Client: How does an antibody grip a surface where greasy side chains sit among charges and polar groups that are costly to strip of water? That is the problem on this acylphosphatase.

The target is: MSYCRATIKCYGLVQGVGYRYYCNRSALAIGLTGWVKNCSDSTVELVVEGKRNNIEIILEELKIGPSSANVTKIDIKWGEYKNEFNGFEVRF

The starting antibody Fv is: VH: EVKLLESGPGLVQPSQTLSLTCTVSGFSLTDYDVSWVRQPPGKGLEWIAAILYNGIKVYNSALKSRLSINRDTSKSQVFLKMNSLQTEDTAIYFCTREDDGGLPEYWGPGTMVTVSS VL: DIQMTQSPPSLSASLGDKVTITCQASQDIYYALAWYQQKPGKAPRQLIRYISELSLGTPSRFSGSGSGRDFSFSISNVASEDIASYYCLQDLKEDTFGAGTKLEIK

Folding the sequences together gives this model.
């Protein structure tokens, strides 16, 4: 309940604009674990774990993104916390 | 009615292991997170550990190497162990049920643990 | 690790006064702030969560405000039953409490 997992997919102008770096800084500042990567369909995908409220906080940050990004849609799939990750990383 | 009740040894010697039990009623341990918070005499509150509704355990990073939290859901009990006790571990130990946001909401009355030779 | 600097450490008030207690976080904690009351010899009681949301059973004379790193807790019309220590709690990362404020009624 208080700790959750989310798979997040971000759409728009989100690759090649510093978006993954932005996601990494936000996750670390908020205290979330997981990863972020570029996908072959030009989207960015995150898996995050942590407190539910903190995931809601990063979702608001992800809607904004860096100034060069244009985020048009975010999809979320909620899941159960597994404490799977030790930190937050960019995956390739 | 939600209730939590701590039980423990009272007096323990340095270097020994503390074992505490929190017995709960009015809710299922599989539905709510339970945590431990301690308070040294005349001082403030310190969060120690939690066991989540799904059994995942979370520890205060400064204390993690000495802590173990477990539960028995069929007996409605949560257990805290702390190794290598020192006098600084003297405190009232509370167990709490967290609200839907992960904040302590219901508290037991606490149990005093004194670590002294 | 997030430090919570709570002030003042103690204060004395007359019945009917308004009192204010502050907490400052060492980083932005967004809305992850709660306030607890602990009467002498008793367990803490949650009064406010998410900066300003009154918990069930909290009288409306209690209030909270703030954002970012700076937060305030106020009691209007202080009553004798308000004799207690008050603690802020941040819940962004590992829970950390402020050092507490002891309220006395003169």
């Amino acid at each position: 309940m208080s700790y959750c997992r989310a798979t997040i997919k971000c759409y728009g102008l989100v690759q090649g604009v510093g978006y993954r770096y932005y996601c990494n800084r936000s996750a670390l500042a908020i205290g979330l674990t997981g990863w972020v990567k570029n996908c072959s369909d030009s989207t960015v995908e995150l898996v995050v774990e942590g407190k539910r409220n903190n995931i809601e906080i990063i979702l608001e940050e992800l809607k904004i993104g860096p100034s060069s990004a244009n985020v048009t849609k975010i999809d979320i799939k909620w899941g159960e916390y597994k404490n799977e990750f030790n930190g937050f990383e960019v995956r390739f | 009615e939600v209730k939590l009740l701590e039980s423990g040894p009272g007096l323990v010697q340095p270097s020994q292991t503390l074992s505490l039990t929190c017995t709960v009623s009015g809710f299922s341990l599989t539905d709510y997170d339970v945590s431990w918070v301690r308070q040294p005499p005349g001082k403030g509150l310190e969060w120690i550990a939690a066991i989540l509704y799904n059994g995942i355990k979370v520890y205060n990073s400064a204390l993690k190497s000495r802590l173990s939290i477990n539960r028995d859901t069929s007996k409605s009990q949560v257990f805290l162990k702390m190794n290598s006790l020192q006098t600084e571990d003297t405190a009232i130990y509370f167990c709490t049920r967290e609200d839907d946001g992960g904040l302590p909401e219901y508290w037991g009355p606490g149990t005093m643990v004194t670590v002294s030779s | 690790d997030i430090q919570m600097t709570q002030s003042p450490p103690s204060l004395s008030a007359s019945l009917g006064d308004k009192v204010t207690i502050t907490c400052q976080a060492s980083q932005d904690i967004y809305y992850a702030l709660a306030w607890y009351q602990q009467k002498p010899g008793k367990a803490p009681r949650q009064l406010i969560r998410y900066i300003s949301e009154l918990s069930l059973g909290t009288p409306s004379r209690f209030s909270g405000s703030g954002s970012g790193r700076d937060f305030s807790f106020s009691i209007s019309n202080v009553a004798s039953e308000d004799i207690a220590s008050y603690y802020c709690l941040q819940d962004l990362k590992e829970d950390t409490f402020g050092a507490g404020t002891k309220l006395e009624i003169k």

Consultant: The site combines a helical patch around target I30 and I57, the charged K51, and the tyrosines Y3 and Y81. Every structure and outcome here is a model's prediction, with nothing measured at the bench. Numbering runs sequentially along each chain, without an antibody scheme.

Client: Would heavy-chain D99E likely compromise the binder's hold on the target?

Consultant: Unlikely; the predicted hold stays about the same. Neither acid makes steady target contact from this CDR-H3 position. The starting sequence remains the working design.

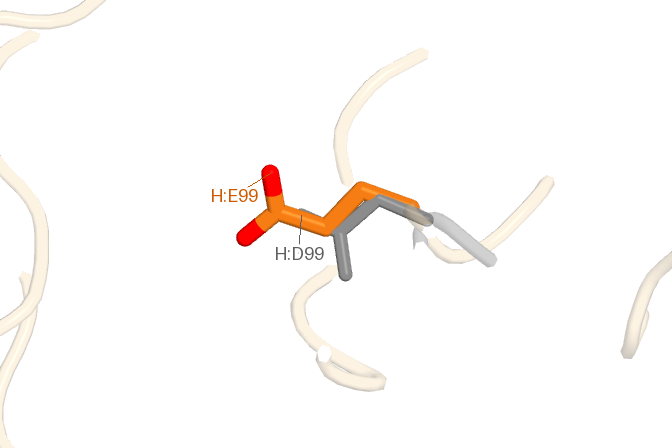
Heavy-chain D99E has no target residue near enough to draw; close-ups show old side chains in gray, new ones in orange and target residues in blue. These views use one predicted model apiece and draw its polar contacts as dashes; the description keeps to bonds found in a majority of the models.

Client: Does heavy-chain V58I hurt binding?

Consultant: No, it is predicted to help. In CDR-H2, valine only grazes target Y3, while isoleucine rests against target Y81. The extra carbon plausibly bridges a gap to the ring. This becomes the working design.

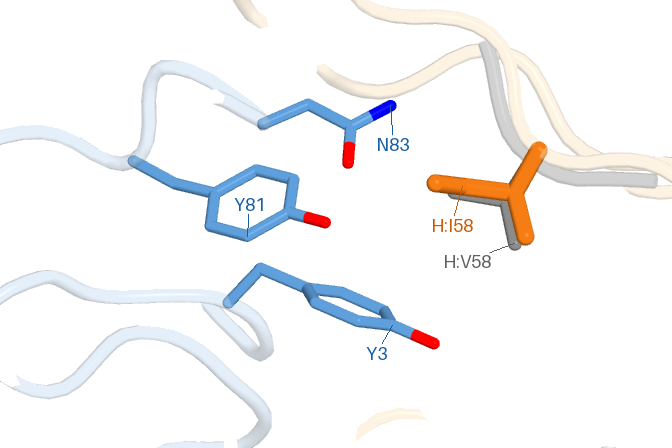
Heavy-chain V58I is shown with target Y3, Y81 and N83.

Client: I'm curious whether heavy-chain L52Y/N54D with light-chain Y31R binds more firmly than the working design.

Consultant: No, far less firmly in the model. Heavy-chain Y52 hydrogen-bonds to target Y3 but gives up leucine's contact with Y81. Heavy-chain D54 loses asparagine's hydrogen bonds to target E80 and the Y81 backbone, perhaps because a carboxylate cannot donate them and repels E80. Light-chain R31 gains a salt bridge to target E56, yet the variant is dropped.

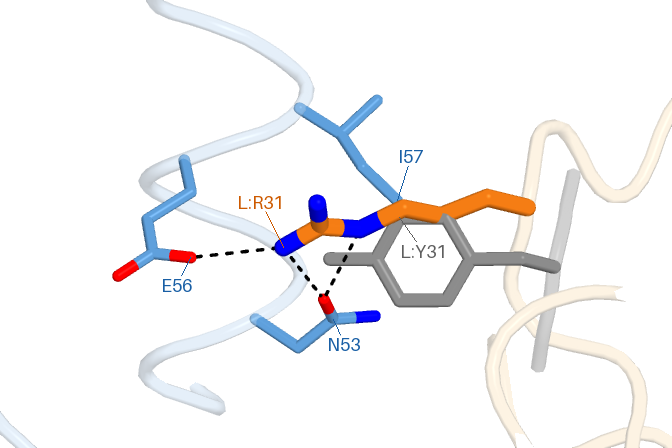
Light-chain Y31R is shown with target N53, E56 and I57.

Client: Say whether heavy-chain Y53L with light-chain Y30F/D95E raises binding.

Consultant: It doesn't; predicted binding is flat. Heavy-chain L53 still lies against target M1, and light-chain F30 against I30 and I57, suggesting that both contacts mainly need nonpolar surface. Light-chain E95 loses aspartate's salt bridge to target K51. The working design stands.

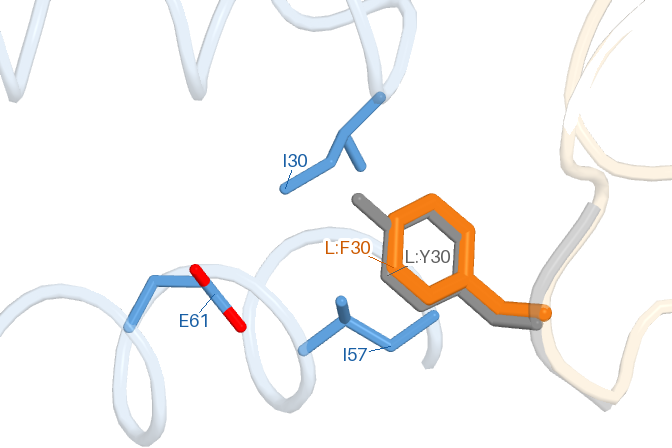
Light-chain Y30F is shown with target I30, I57 and E61.

Client: Would light-chain S55A likely weaken the hold?

Consultant: Unlikely; the modelled hold barely changes. Neither residue engages the target from this CDR-L2 position, so the hydroxyl seems expendable. The edit is not kept.

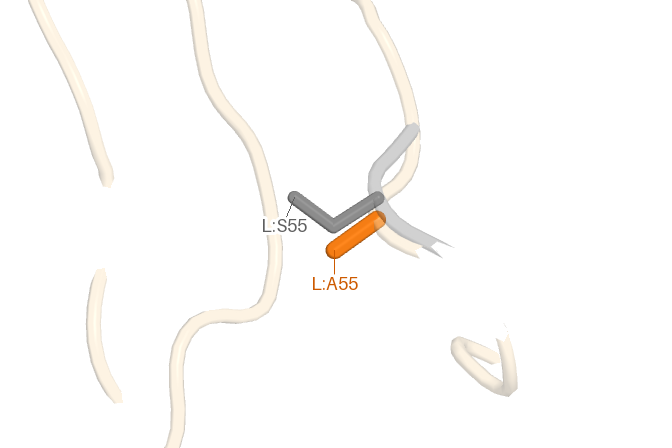
Light-chain S55A has no target residue close enough to draw.

Client: Does heavy-chain I56V with light-chain Y31L/Y50G hurt binding?

Consultant: Yes, predicted binding suffers badly. Heavy-chain V56 still touches target Y81, K82 and N83. However, light-chain L31 loses tyrosine's contacts with target N53 and I57, and G50 loses a hydrogen bond to N53. Removing both rings probably leaves that helix poorly covered, so the working design stays.

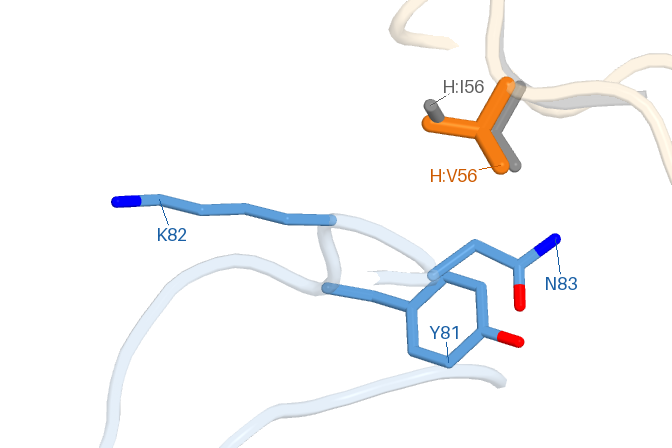
Heavy-chain I56V is shown with target Y81, K82 and N83.

Client: I'd appreciate your insight on whether heavy-chain L52F/N54H with light-chain Q27V holds the target more firmly.

Consultant: No, much less firmly, by prediction. Heavy-chain F52 keeps both target tyrosines, but H54 loses the hydrogen bonds to E80 and Y81. Light-chain V27 cannot replace glutamine's bond to the target A29 backbone. Those polar losses may explain the fall, and none of the edits is kept.

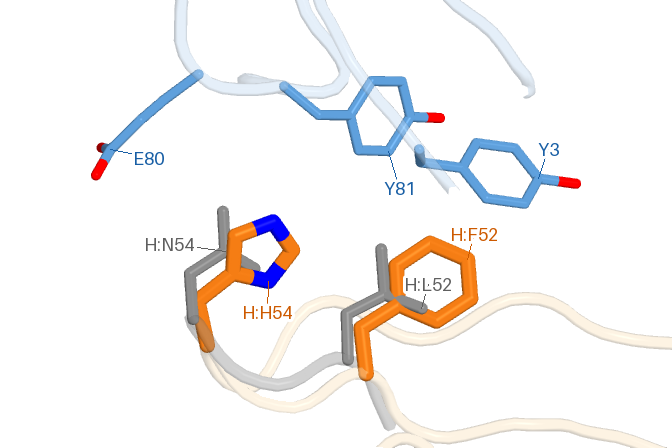
Heavy-chain L52F/N54H is shown with target Y3, E80 and Y81.

Client: Say whether heavy-chain D33R/L52K/Y53H raises binding.

Consultant: It doesn't; predicted binding falls sharply. The original residues bond to target S2 and cover M1, Y3 and Y81. The model cannot place this variant reliably, so its contacts are unknown, though two new positive charges beside a largely nonpolar patch are plausible trouble. It is set aside.

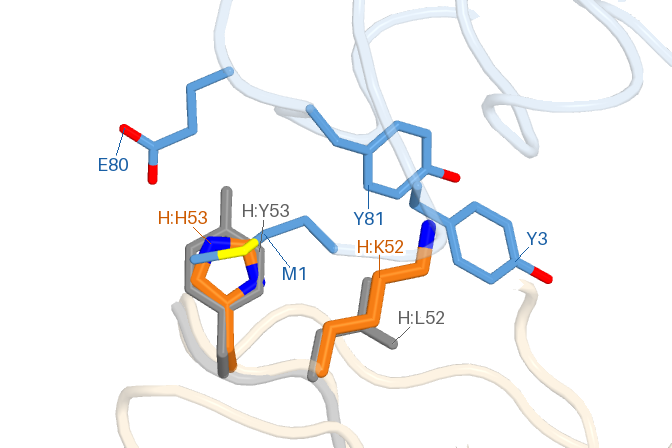
Heavy-chain L52K/Y53H, overlaid on the earlier design's pose, is shown with target M1, Y3, E80 and Y81.

Client: Would heavy-chain L52A/Y53E with light-chain Y31S likely compromise the hold?

Consultant: Yes, severely in the model. Heavy-chain E53 still meets target M1, but A52 reaches neither Y3 nor Y81, and light-chain S31 only brushes N53 and I57. Smaller side chains probably leave gaps on both patches. The working design is unchanged.

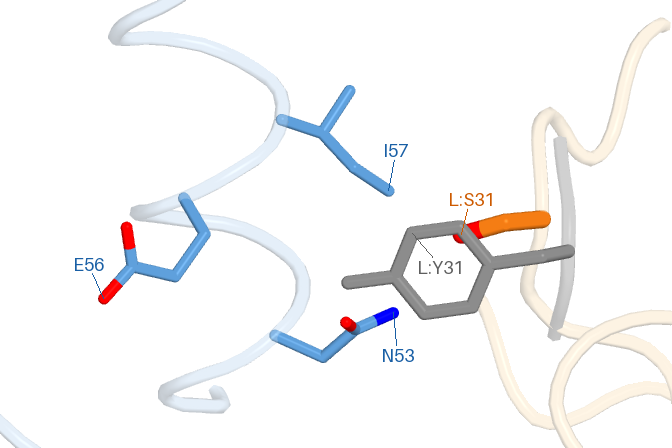
Light-chain Y31S is shown with target N53, E56 and I57.

Client: Does heavy-chain I56S with light-chain Y50G/D91N hurt binding?

Consultant: No, predicted binding is essentially unchanged. Heavy-chain S56 keeps only target Y81, and light-chain G50 loses its bond to N53. Light-chain N91 gives up the salt bridge to target K51 but keeps its backbone hydrogen bond. The variant is not adopted, but tolerating Y50G here casts suspicion on Y31L in the earlier pairing.

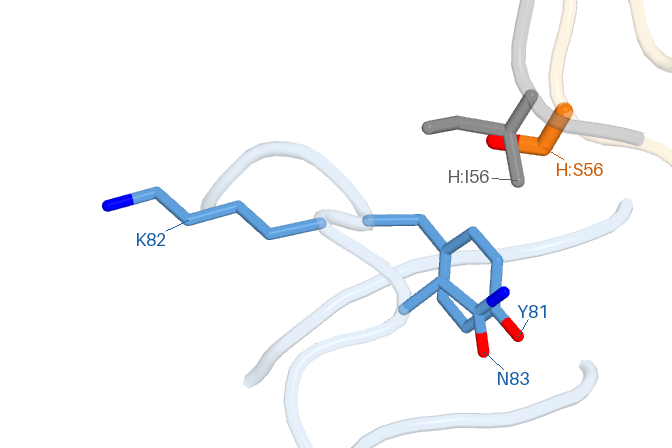
Heavy-chain I56S is shown with target Y81, K82 and N83.

Client: I'm curious whether heavy-chain G102D leaves the target bound more firmly.

Consultant: No, about as firmly in the model. Glycine scarcely meets target S2, whereas aspartate presses against it and forms a salt bridge with K51. The cost of taking those charges out of water may cancel the gain. Glycine stays.

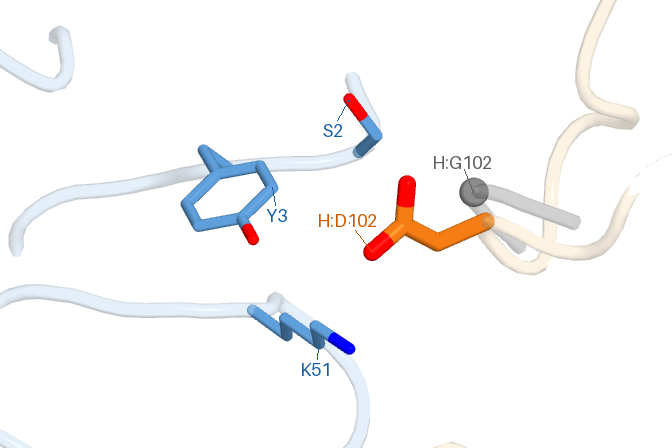
Heavy-chain G102D is shown with target S2, Y3 and K51.

Client: Say whether light-chain Y30F/Y50F/L92V raises binding.

Consultant: It doesn't; predicted binding is far lower, with no dependable placement. Y30F and removal of the Y50 side chain were each tolerated in other combinations, which points tentatively to L92V. That leucine covers target I30 and bonds to N54 through its backbone, an arrangement a shorter, branched valine may disturb. Nothing carries forward.

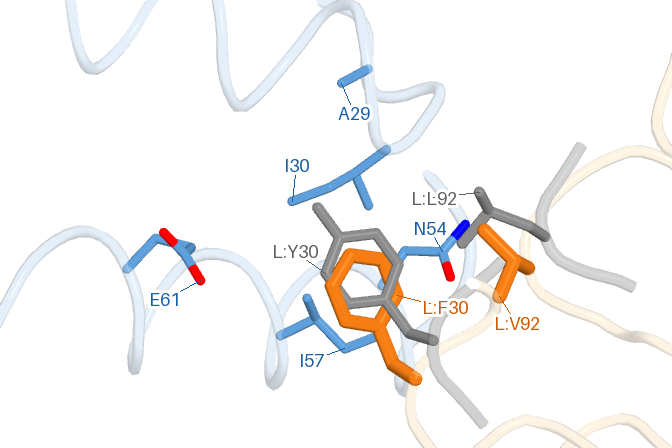
Light-chain Y30F/L92V is shown with target A29, I30, N54, I57 and E61.

Client: Would heavy-chain V34L with light-chain Y31F/D91N likely compromise the hold?

Consultant: Unlikely; the hold is predicted to tighten. Light-chain F31 loses a hydrogen bond to the target N53 backbone but still lies on N53 and I57, so the ring appears to be what counts. Light-chain N91 keeps only its backbone bond to target K51, and heavy-chain 34 makes no steady contact either way. These contacts don't explain the gain. All three edits enter the working design.

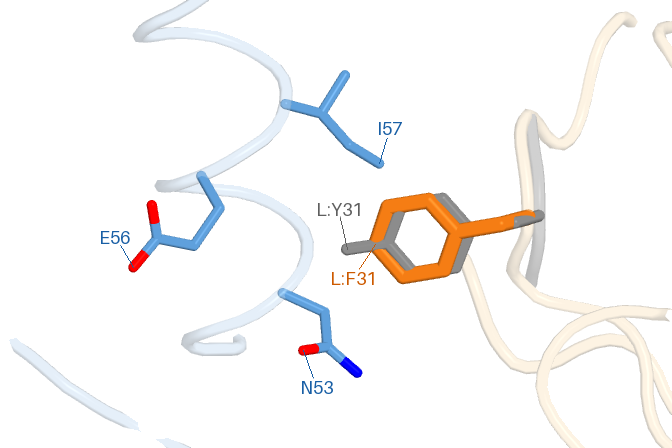
Light-chain Y31F is shown with target N53, E56 and I57.

Client: Does heavy-chain T30K/I58V with light-chain N91S hurt binding?

Consultant: Yes, greatly, according to the prediction. Light-chain S91 adds a hydrogen bond to target K51, and heavy-chain 30 stays clear of the target. Heavy-chain I58, now resting on target Y3, shrinks to a valine that hardly reaches it. Undoing that earlier gain may contribute, so the working design stands.

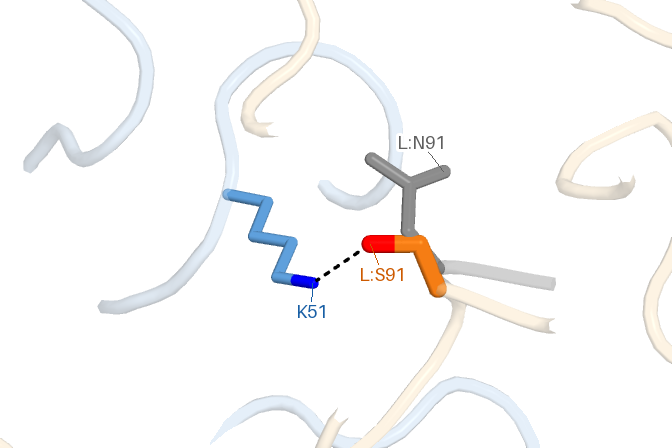
Light-chain N91S is shown with target K51.

Client: I wonder whether heavy-chain D33N with light-chain N91Y/L92P binds more firmly.

Consultant: No, far less firmly in the model, which finds no trustworthy arrangement. The original residues hydrogen-bond to target S2, K51 and N54, the last two through the CDR-L3 backbone. Proline beside a bulky tyrosine could distort that loop. The variant is discarded.

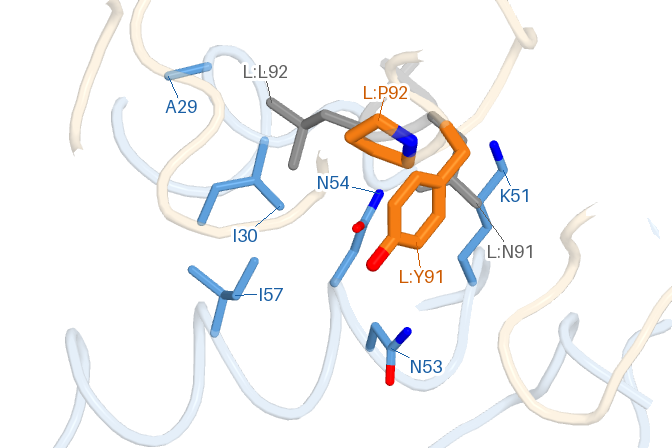
Light-chain N91Y/L92P, overlaid on the earlier design's pose, is shown with target A29, I30, K51, N53, N54 and I57.

Client: Say whether heavy-chain D33E/D99E with light-chain A32S raises binding.

Consultant: It does, in the prediction. The longer heavy-chain E33 still hydrogen-bonds to target S2 and now also reaches Y3. Light-chain S32 skims target N54 and I57, and the heavy-chain G101 backbone gains a bond to K51 as light-chain D95 loses its salt bridge there. D99E was neutral alone and still makes no steady contact, so the other edits are likelier contributors. All three are kept.

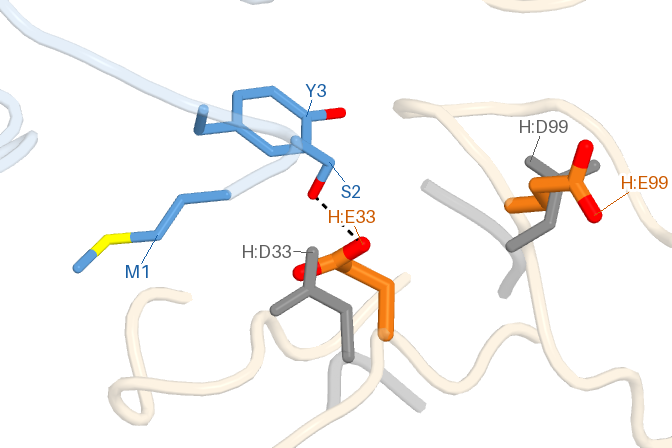
Heavy-chain D33E/D99E is shown with target M1, S2 and Y3.

Client: Which design comes out best?

Consultant: That last variant, carrying heavy-chain D33E/V34L/V58I/D99E and light-chain Y31F/A32S/D91N. It is predicted to bind far better than the start, with a confidently modelled interface.

Its sequence is: VH: EVKLLESGPGLVQPSQTLSLTCTVSGFSLTDYELSWVRQPPGKGLEWIAAILYNGIKIYNSALKSRLSINRDTSKSQVFLKMNSLQTEDTAIYFCTREEDGGLPEYWGPGTMVTVSS VL: DIQMTQSPPSLSASLGDKVTITCQASQDIYFSLAWYQQKPGKAPRQLIRYISELSLGTPSRFSGSGSGRDFSFSISNVASEDIASYYCLQNLKEDTFGAGTKLEIK

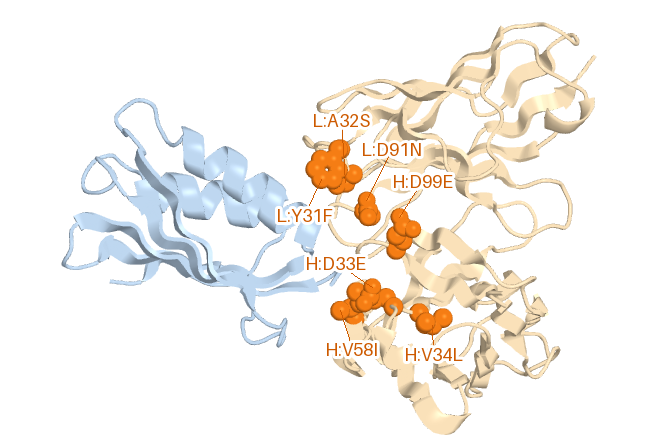
The final complex shows the target in pale blue, the binder in pale orange and side chains changed from the start as orange spheres.

Client: What does this target want from a binder?

Consultant: The predictions favor nonpolar cover on two patches, edged with hydrogen bonds. Around target Y3 and Y81, that means heavy-chain leucine at 52, asparagine at 54 to bond the Y81 backbone, glutamate at 33 reaching S2, and isoleucine at 58, the only gain shown by a lone edit. On the helical patch, they favor aromatic rings at light-chain 30 and 31 and leucine at 92, with Q27 bonding to the target A29 backbone.

Target K51 seems well served by backbone hydrogen bonds from light-chain 91 and 93 and heavy-chain 101, and an added salt bridge brings no predicted benefit. The predictions argue against replacing heavy-chain L52 or N54, removing the ring at light-chain 31, or disturbing light-chain L92, though each warning rests on variants with several edits.